# Shaping a minibinder against a mycothiol-dependent enzyme

Our target was a mycothiol-dependent enzyme of the maleylpyruvate isomerase family, from Actinomycetota, possibly just one domain of it. The site combined helices and loops, with hydrophobic surface alongside acidic residues. Nothing here was made or tested at the bench: the structures and binding effects were all predicted.

Target sequence: MTSLADYTAAHRIAYDELTSVIASLSDVQLAAQSLCPDWDIRACVAHAVGIDKALTGWVPDPEDLFDFGIAAQFMEEAASMSPAEFISAVAAIADARVADLESLDPSVVDEPSMTPVGPQAYGNFLQIRVFDLWVHNRDIAIPLGIELPDGGPTAEQALNEVHRSMGYIAGKKIGLEDGMSMTVEVTGGTPRTMHVAVDGRAGLVDSLADPTFTLTADTETFVMLACGRVDPQARIDAGRISWTGDDEWGEKAARNLRFTM

Our starting minibinder, 90 residues long: MNFKKFLRVVRKFFQEEFGDQYKDLSDDILKLIENFDEDDMEEIEEVKKELKKMFKEFEKKGADKLSTKELLILQLIMDFFFSFGDDDDD

The two are predicted to dock like this:
Amino acid sequence: MTSLADYTAAHRIAYDELTSVIASLSDVQLAAQSLCPDWDIRACVAHAVGIDKALTGWVPDPEDLFDFGIAAQFMEEAASMSPAEFISAVAAIADARVADLESLDPSVVDEPSMTPVGPQAYGNFLQIRVFDLWVHNRDIAIPLGIELPDGGPTAEQALNEVHRSMGYIAGKKIGLEDGMSMTVEVTGGTPRTMHVAVDGRAGLVDSLADPTFTLTADTETFVMLACGRVDPQARIDAGRISWTGDDEWGEKAARNLRFTM
Amino acid sequence: MNFKKFLRVVRKFFQEEFGDQYKDLSDDILKLIENFDEDDMEEIEEVKKELKKMFKEFEKKGADKLSTKELLILQLIMDFFFSFGDDDDD
Repeated sequence: MTSLADYTAAHRIAYDELTSVIASLSDVQLAAQSLCPDWDIRACVAHAVGIDKALTGWVPDPEDLFDFGIAAQFMEEAASMSPAEFISAVAAIADARVADLESLDPSVVDEPSMTPVGPQAYGNFLQIRVFDLWVHNRDIAIPLGIELPDGGPTAEQALNEVHRSMGYIAGKKIGLEDGMSMTVEVTGGTPRTMHVAVDGRAGLVDSLADPTFTLTADTETFVMLACGRVDPQARIDAGRISWTGDDEWGEKAARNLRFTM
Repeated sequence: MNFKKFLRVVRKFFQEEFGDQYKDLSDDILKLIENFDEDDMEEIEEVKKELKKMFKEFEKKGADKLSTKELLILQLIMDFFFSFGDDDDD
């Protein structure tokens, strides 16, 4: 069970990663397109940390939400900041959020909270925030050609979020049929083997002797494909995702991992 | 999950943030809350699709009436509530 301290450490790592990416960006680079179609790099970063600014001091509540106006205000202010002002503001937001999490009773992870997927434990919301930060760090780093670490506690928690959705991905997005199965081998700094079998419905299983196919990808490729952020063809061509076993279904899987907007 | 509770939180939030500008959307969300079986997964998915359409339409109609900050708030809300699940956008 992931503790408040574990989530807090993962937030700190994600923020340090983020600030390192933006530390020397010019106005021109901040205006470049992120992997999010709606946002340049400045707006993508401001959106991500703006949510965390709004969550700072917010008491988890399954019947109400944090103030999105706080996030919107920051995005609006950030649009005219110099690069130095922007990095300073982002760092201040990050420091305030980490301090806030450190101040909370560890049991807060069990408190009911509204989340993007409806009412759940606050810990589940914290995991979604770690996942979102990890992904947005790559939404800005990939267009800039900046390589980020492919392992560590933040990557593990981001992968956990995709991992728990594998039944949905296999069944609804890939479209595996009854009696079919798949293995996913995540390589690199966050090695993980995941197995899904369809027996009436798609679900995670502990092992497979003879999966219909095996999909292999590094952590960045797997997670960013699951979020629809990168082109499957480009990652296939680069050898960053591949498959063995049934060729048609393996290719279909590599092209249909997306479970988020 | 308690999906009607989720919709009531969405509606409450919009009433608080947008007031009169939100009135038509608030009324439409209330109709959705009243008119589906929250124990039927197919009905839940249909309600999510309708809600997403309603927010996109509100964003389009609001472009001339809402401030830049209010449009950002609306975008943030849509990203928050619709980030997970079906990706059948056109």

Let's get our bearings. Binder helix 1 lay along target E63, D64 and L65. Helix 4 covered the surface around target F68, and the following loop made backbone hydrogen bonds to target F259 and M261. A script chose swaps in the binder, applying each set to the best design so far, which I'll call the reference.

## Trial 1: F6M, L30Q

We began with F6M in helix 1 and L30Q in helix 2, which together were predicted to improve binding. Methionine rested against target M114 and G118, as phenylalanine had, while position 30 made no lasting contact. Binder F81 also gained target M114 and P116. Perhaps the flexible methionine let its neighbours settle, but we cannot credit either swap alone. Both entered the reference.

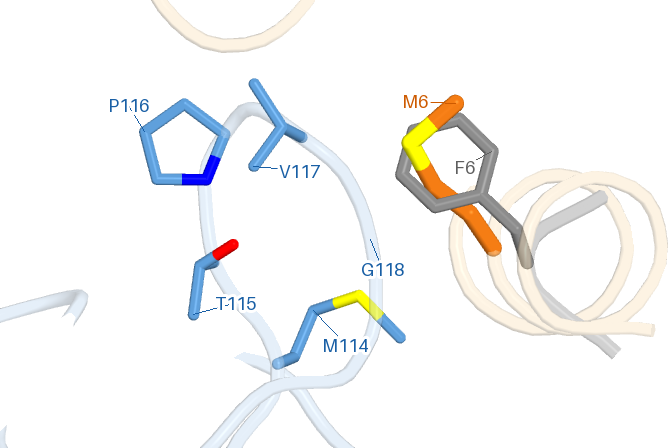
F6M beside target M114 and G118, with the old side chain gray, the new one orange and target residues blue. Throughout, dashed lines are the polar contacts of just the one model drawn; some don't hold up in repeat predictions, and the text doesn't count them.

## Trial 2: F13M, F80I, F81Y, G85M

Combining F13M, F80I, F81Y and G85M brought a large predicted loss. The binder could no longer be placed reliably. In the reference, these phenylalanines had covered hydrophobic target residues, including L65, F68 and P116. Disturbing that cluster plausibly mattered, although no swap was isolated.

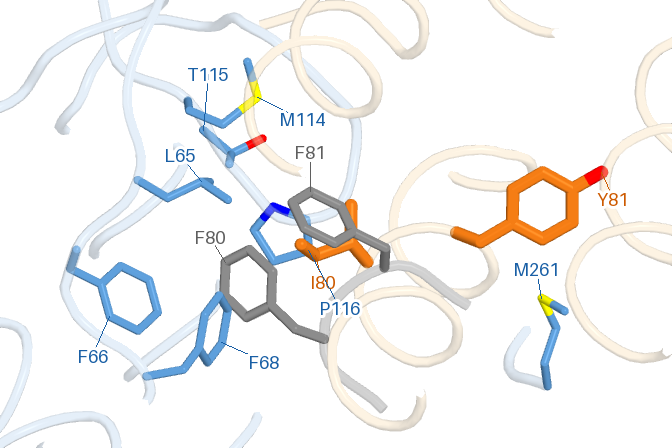
F80I and F81Y near target L65, F68 and P116, with the variant laid onto the reference pose.

## Trial 3: D86S

D86S, in the terminal loop, left predicted binding about the same. Aspartate had only grazed target Y168 and K173; with serine came a backbone hydrogen bond to Y168. That bond apparently offered little net benefit, and the reference stayed.

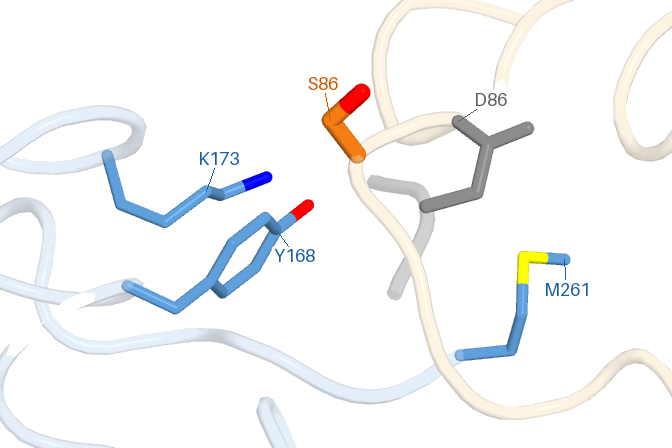
D86S near target Y168 and K173.

## Trial 4: G85Y

Next door, G85Y made no appreciable difference to predicted binding. Tyrosine kept glycine's backbone bond to target F259, leaned against V117 and hydrogen-bonded to S165 and Y168. Meanwhile, binder F81 lost target M114 and P116, so gains and losses may have cancelled. Glycine was retained.

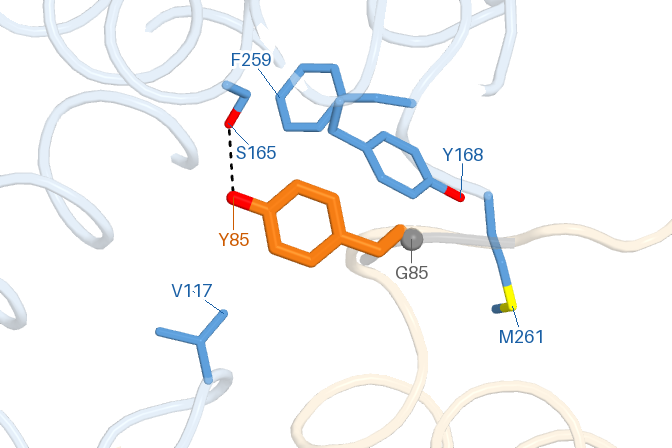
G85Y among target V117, S165, Y168 and F259.

## Trial 5: K52R, F82Y, D86E, D87N

K52R, F82Y, D86E and D87N together were predicted to impair binding severely. No dependable arrangement of the complex emerged. Previously, K52 in helix 3 had rested on target M261, while the three loop residues only skimmed the target. Each swap looked conservative, and the contacts could not tell us which was responsible.

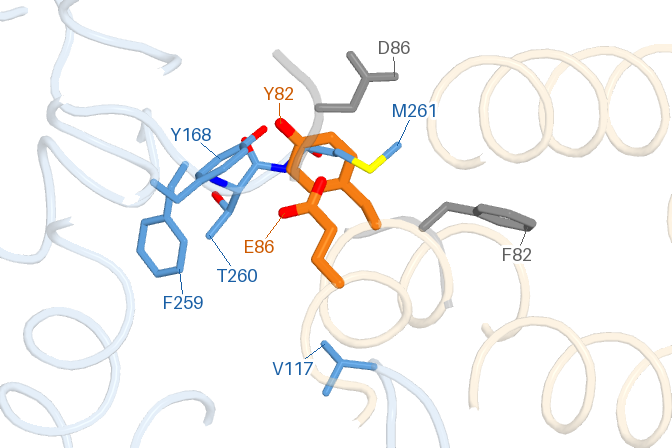
D86E and F82Y near target Y168, F259 and M261, with the variant laid onto the reference pose.

## Trial 6: F82Y

What about F82Y alone? It gave a large predicted loss. Phenylalanine had just brushed target M261; tyrosine lay against F259 and T260, and the binder shifted. Binder S83 lost its backbone bond to target M261, and binder M6 left target M114. Accommodating the hydroxyl apparently displaced the interface, which could also explain the previous trial.

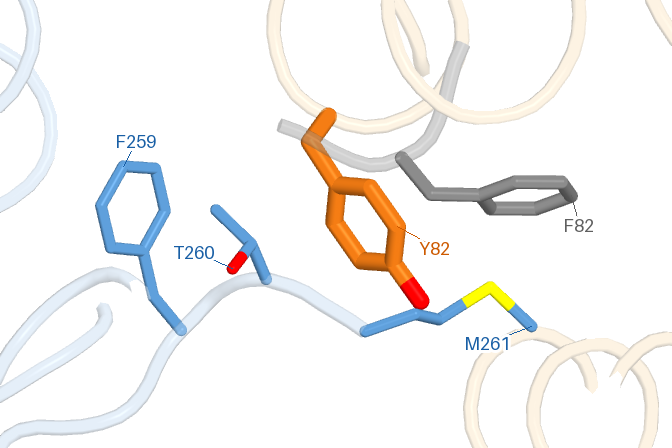
F82Y beside target F259, T260 and M261, with the old binder laid onto the new pose.

## Trial 7: L76Y

In helix 4, L76Y was predicted to impair binding greatly. Leucine had nestled among target H47, F68, A71, A72 and M75. Tyrosine kept those neighbours, reached I51 and hydrogen-bonded to the H47 backbone. Notice that added contacts did not mean a better design. My inference is that this pocket suited a smaller, nonpolar side chain.

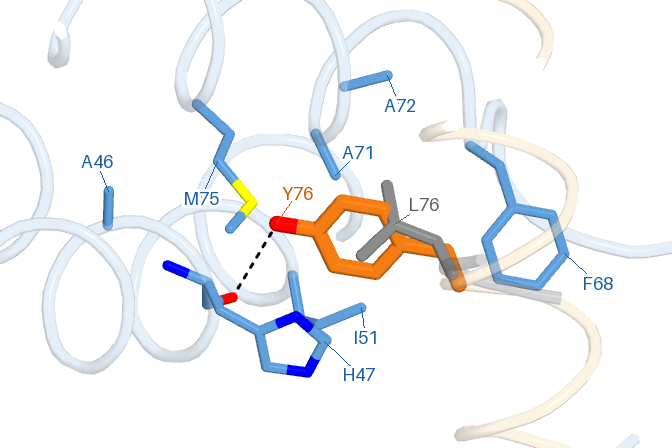
L76Y among target H47, I51, F68 and M75.

## Trial 8: V9Y, D89M

Pairing V9Y with D89M produced a predicted loss. In helix 1, tyrosine kept valine's contacts with target D64, L65 and M114 but lost E63, and binder K5 no longer lay against target E63 or P119. Loop position 89 had no stable partner either way. The bulky ring may have crowded helix 1, though it was never tried alone.

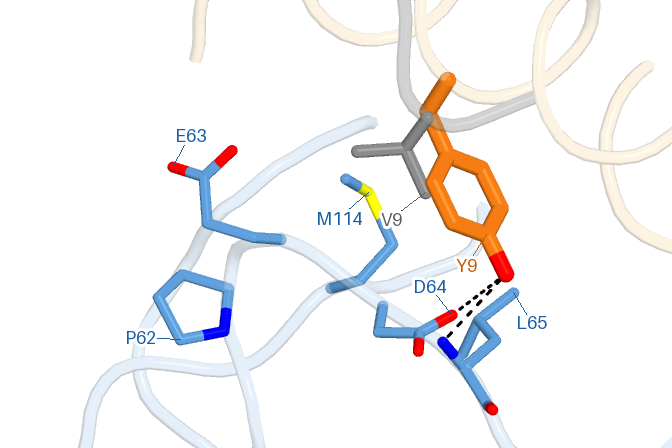
V9Y beside target E63, D64, L65 and M114.

## Trial 9: N2Q, M6F, K69R, I73R

N2Q, K69R, I73R and the reversal M6F were jointly predicted to impair binding. Position 2 still touched target P119, and F6 added target P116. R69 traded lysine's hydrogen bond to target Q73 for a salt bridge with E76, while R73 lost isoleucine's contact with target A72. Placing charge against target F68 may have been costly, but the swaps could not be separated.

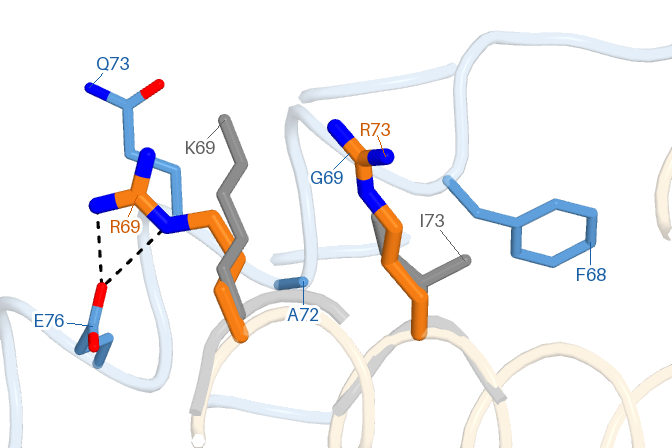
K69R and I73R near target F68, A72, Q73 and E76.

## Trial 10: N2G, F13Q, E17H, L74I

With N2G, F13Q, E17H and L74I came a predicted gain. Q13 gave up phenylalanine's contact with target L65, stayed against F68 and hydrogen-bonded to the F66 backbone. H17 bonded to target D67, where glutamate had found no lasting partner. G2 only grazed target P119, and position 74 remained out of contact. Better polar matching along helix 1 is a reasonable, unproven explanation. All four swaps were carried forward.

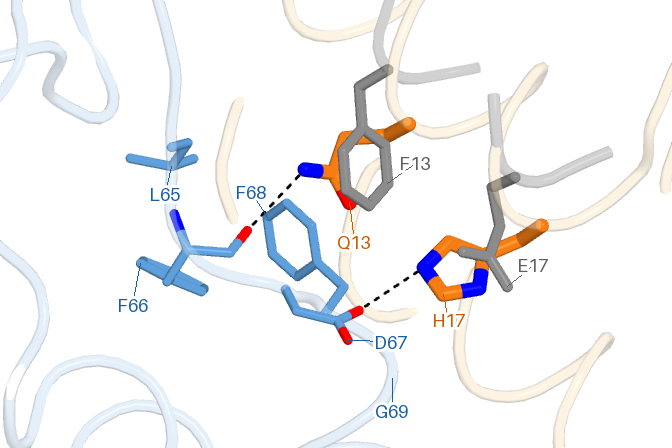
F13Q and E17H beside target F66, D67 and F68.

## Trial 11: M41E

Predicted binding was essentially unchanged by M41E in helix 3. Methionine had made no persistent contact, whereas glutamate formed a salt bridge with target R201. Peripheral charge pairs compete with water, which may explain the lack of benefit. The swap was not kept.

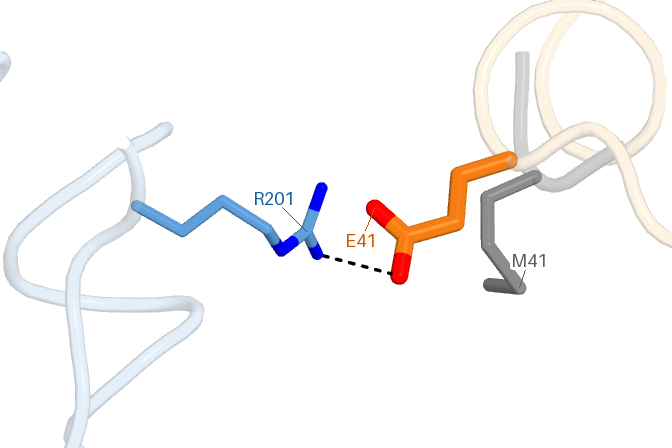
M41E and target R201.

## Trial 12: I73S, F81I

I73S and F81I, both in helix 4, led to a large predicted loss. Serine scarcely reached target F68, G69 and A72, which isoleucine had covered. I81 lost the ring's contacts with target L65, F68 and P116. Both swaps removed hydrophobic bulk, probably leaving the interface poorly filled.

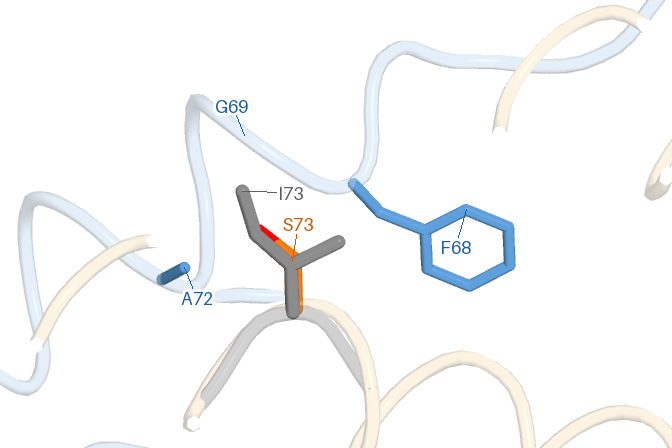
I73S beside target F68, G69 and A72.

## Trial 13: G85Y

G85Y returned on the newer reference, and again predicted binding hardly moved. Tyrosine preserved glycine's backbone bond to target F259 and again added contacts with V117, S165 and Y168. There seemed to be room for a ring but little reward, so glycine stayed.

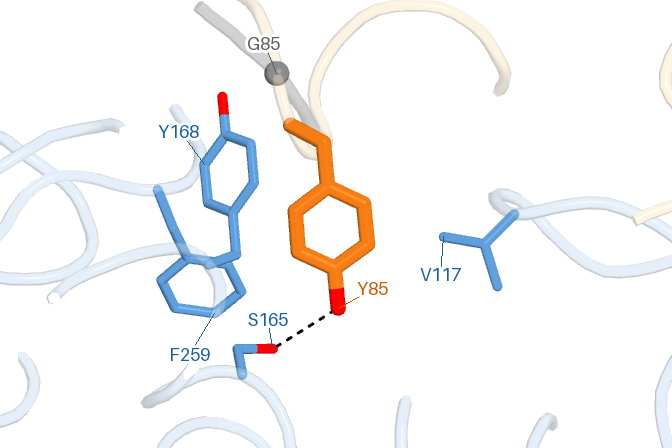
G85Y with target V117, S165, Y168 and F259.

## Trial 14: K5Q, K69Y, F81K, D89N

The set K5Q, K69Y, F81K and D89N was predicted to impair binding sharply. The binder shifted, Q5 lacked the salt bridge to target E63, and Y69 lacked the hydrogen bond to target Q73. K81 gave up the hydrophobic contacts with target L65, F68 and P116. N89 removed a like charge near target D38, but any relief was apparently outweighed.

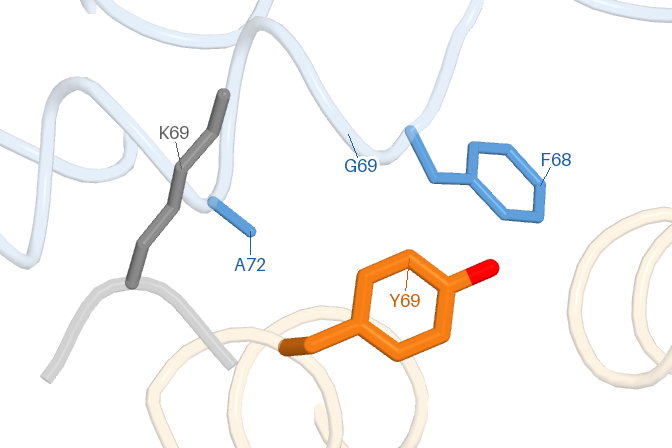
K69Y near target F68, G69 and A72, with the old binder laid onto the new pose.

## Trial 15: T68I

T68I, in helix 4, was predicted to improve binding. Both side chains only brushed target E76, so local contacts did not explain the result. Elsewhere, binder R8 gained a salt bridge with target E63, and binder F80 and F81 reached target I51 and M114, respectively. The effect may have been indirect. The swap joined the reference.

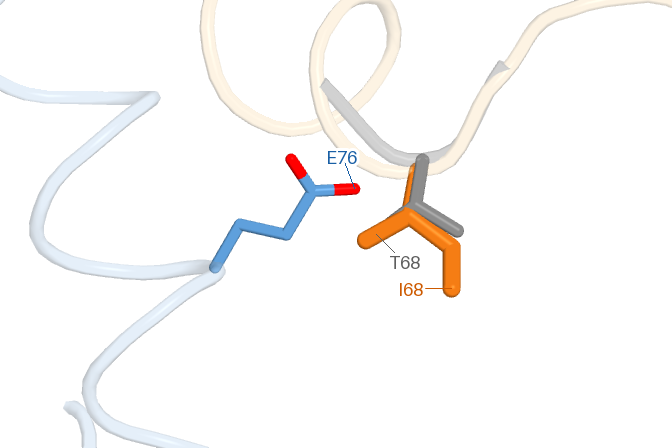
T68I beside target E76.

## What this target wants from a binder

The best design carried N2G, F6M, F13Q, E17H, L30Q, T68I and L74I, with a confidently modelled interface and a large predicted gain over the start.

Final sequence: MGFKKMLRVVRKQFQEHFGDQYKDLSDDIQKLIENFDEDDMEEIEEVKKELKKMFKEFEKKGADKLSIKELLIIQLIMDFFFSFGDDDDD

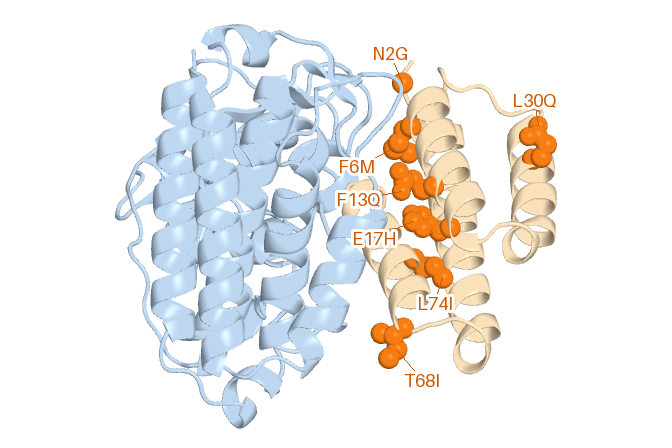
The final complex, with the target pale blue, the binder pale orange and side chains that differ from the start as orange spheres.

So what should you take away? The predictions favored a hydrophobic face on binder helix 4 around target F68: aliphatic I73 and L76, and aromatic F80 and F81. They also preferred isoleucine to threonine at binder position 68. Beyond that helix, binder F84 covered target P116 and V117, while binder S83 and G85 paired with the target backbone.

Along the target's acidic loop, the favored design offered positive K5, R8 and K12 and hydrogen-bonding Q13 and H17. Its nonpolar M6 and V9 met target M114, and its K69 bonded to target Q73. Support for these came from grouped swaps or contacts alone.

The predictions argued most directly against tyrosine at binder positions 76 and 82 and, in combinations, against shrinking or charging positions 73 and 81. An extra peripheral hydrogen bond or salt bridge did not by itself ensure a predicted gain; the favored designs kept the hydrophobic centre intact.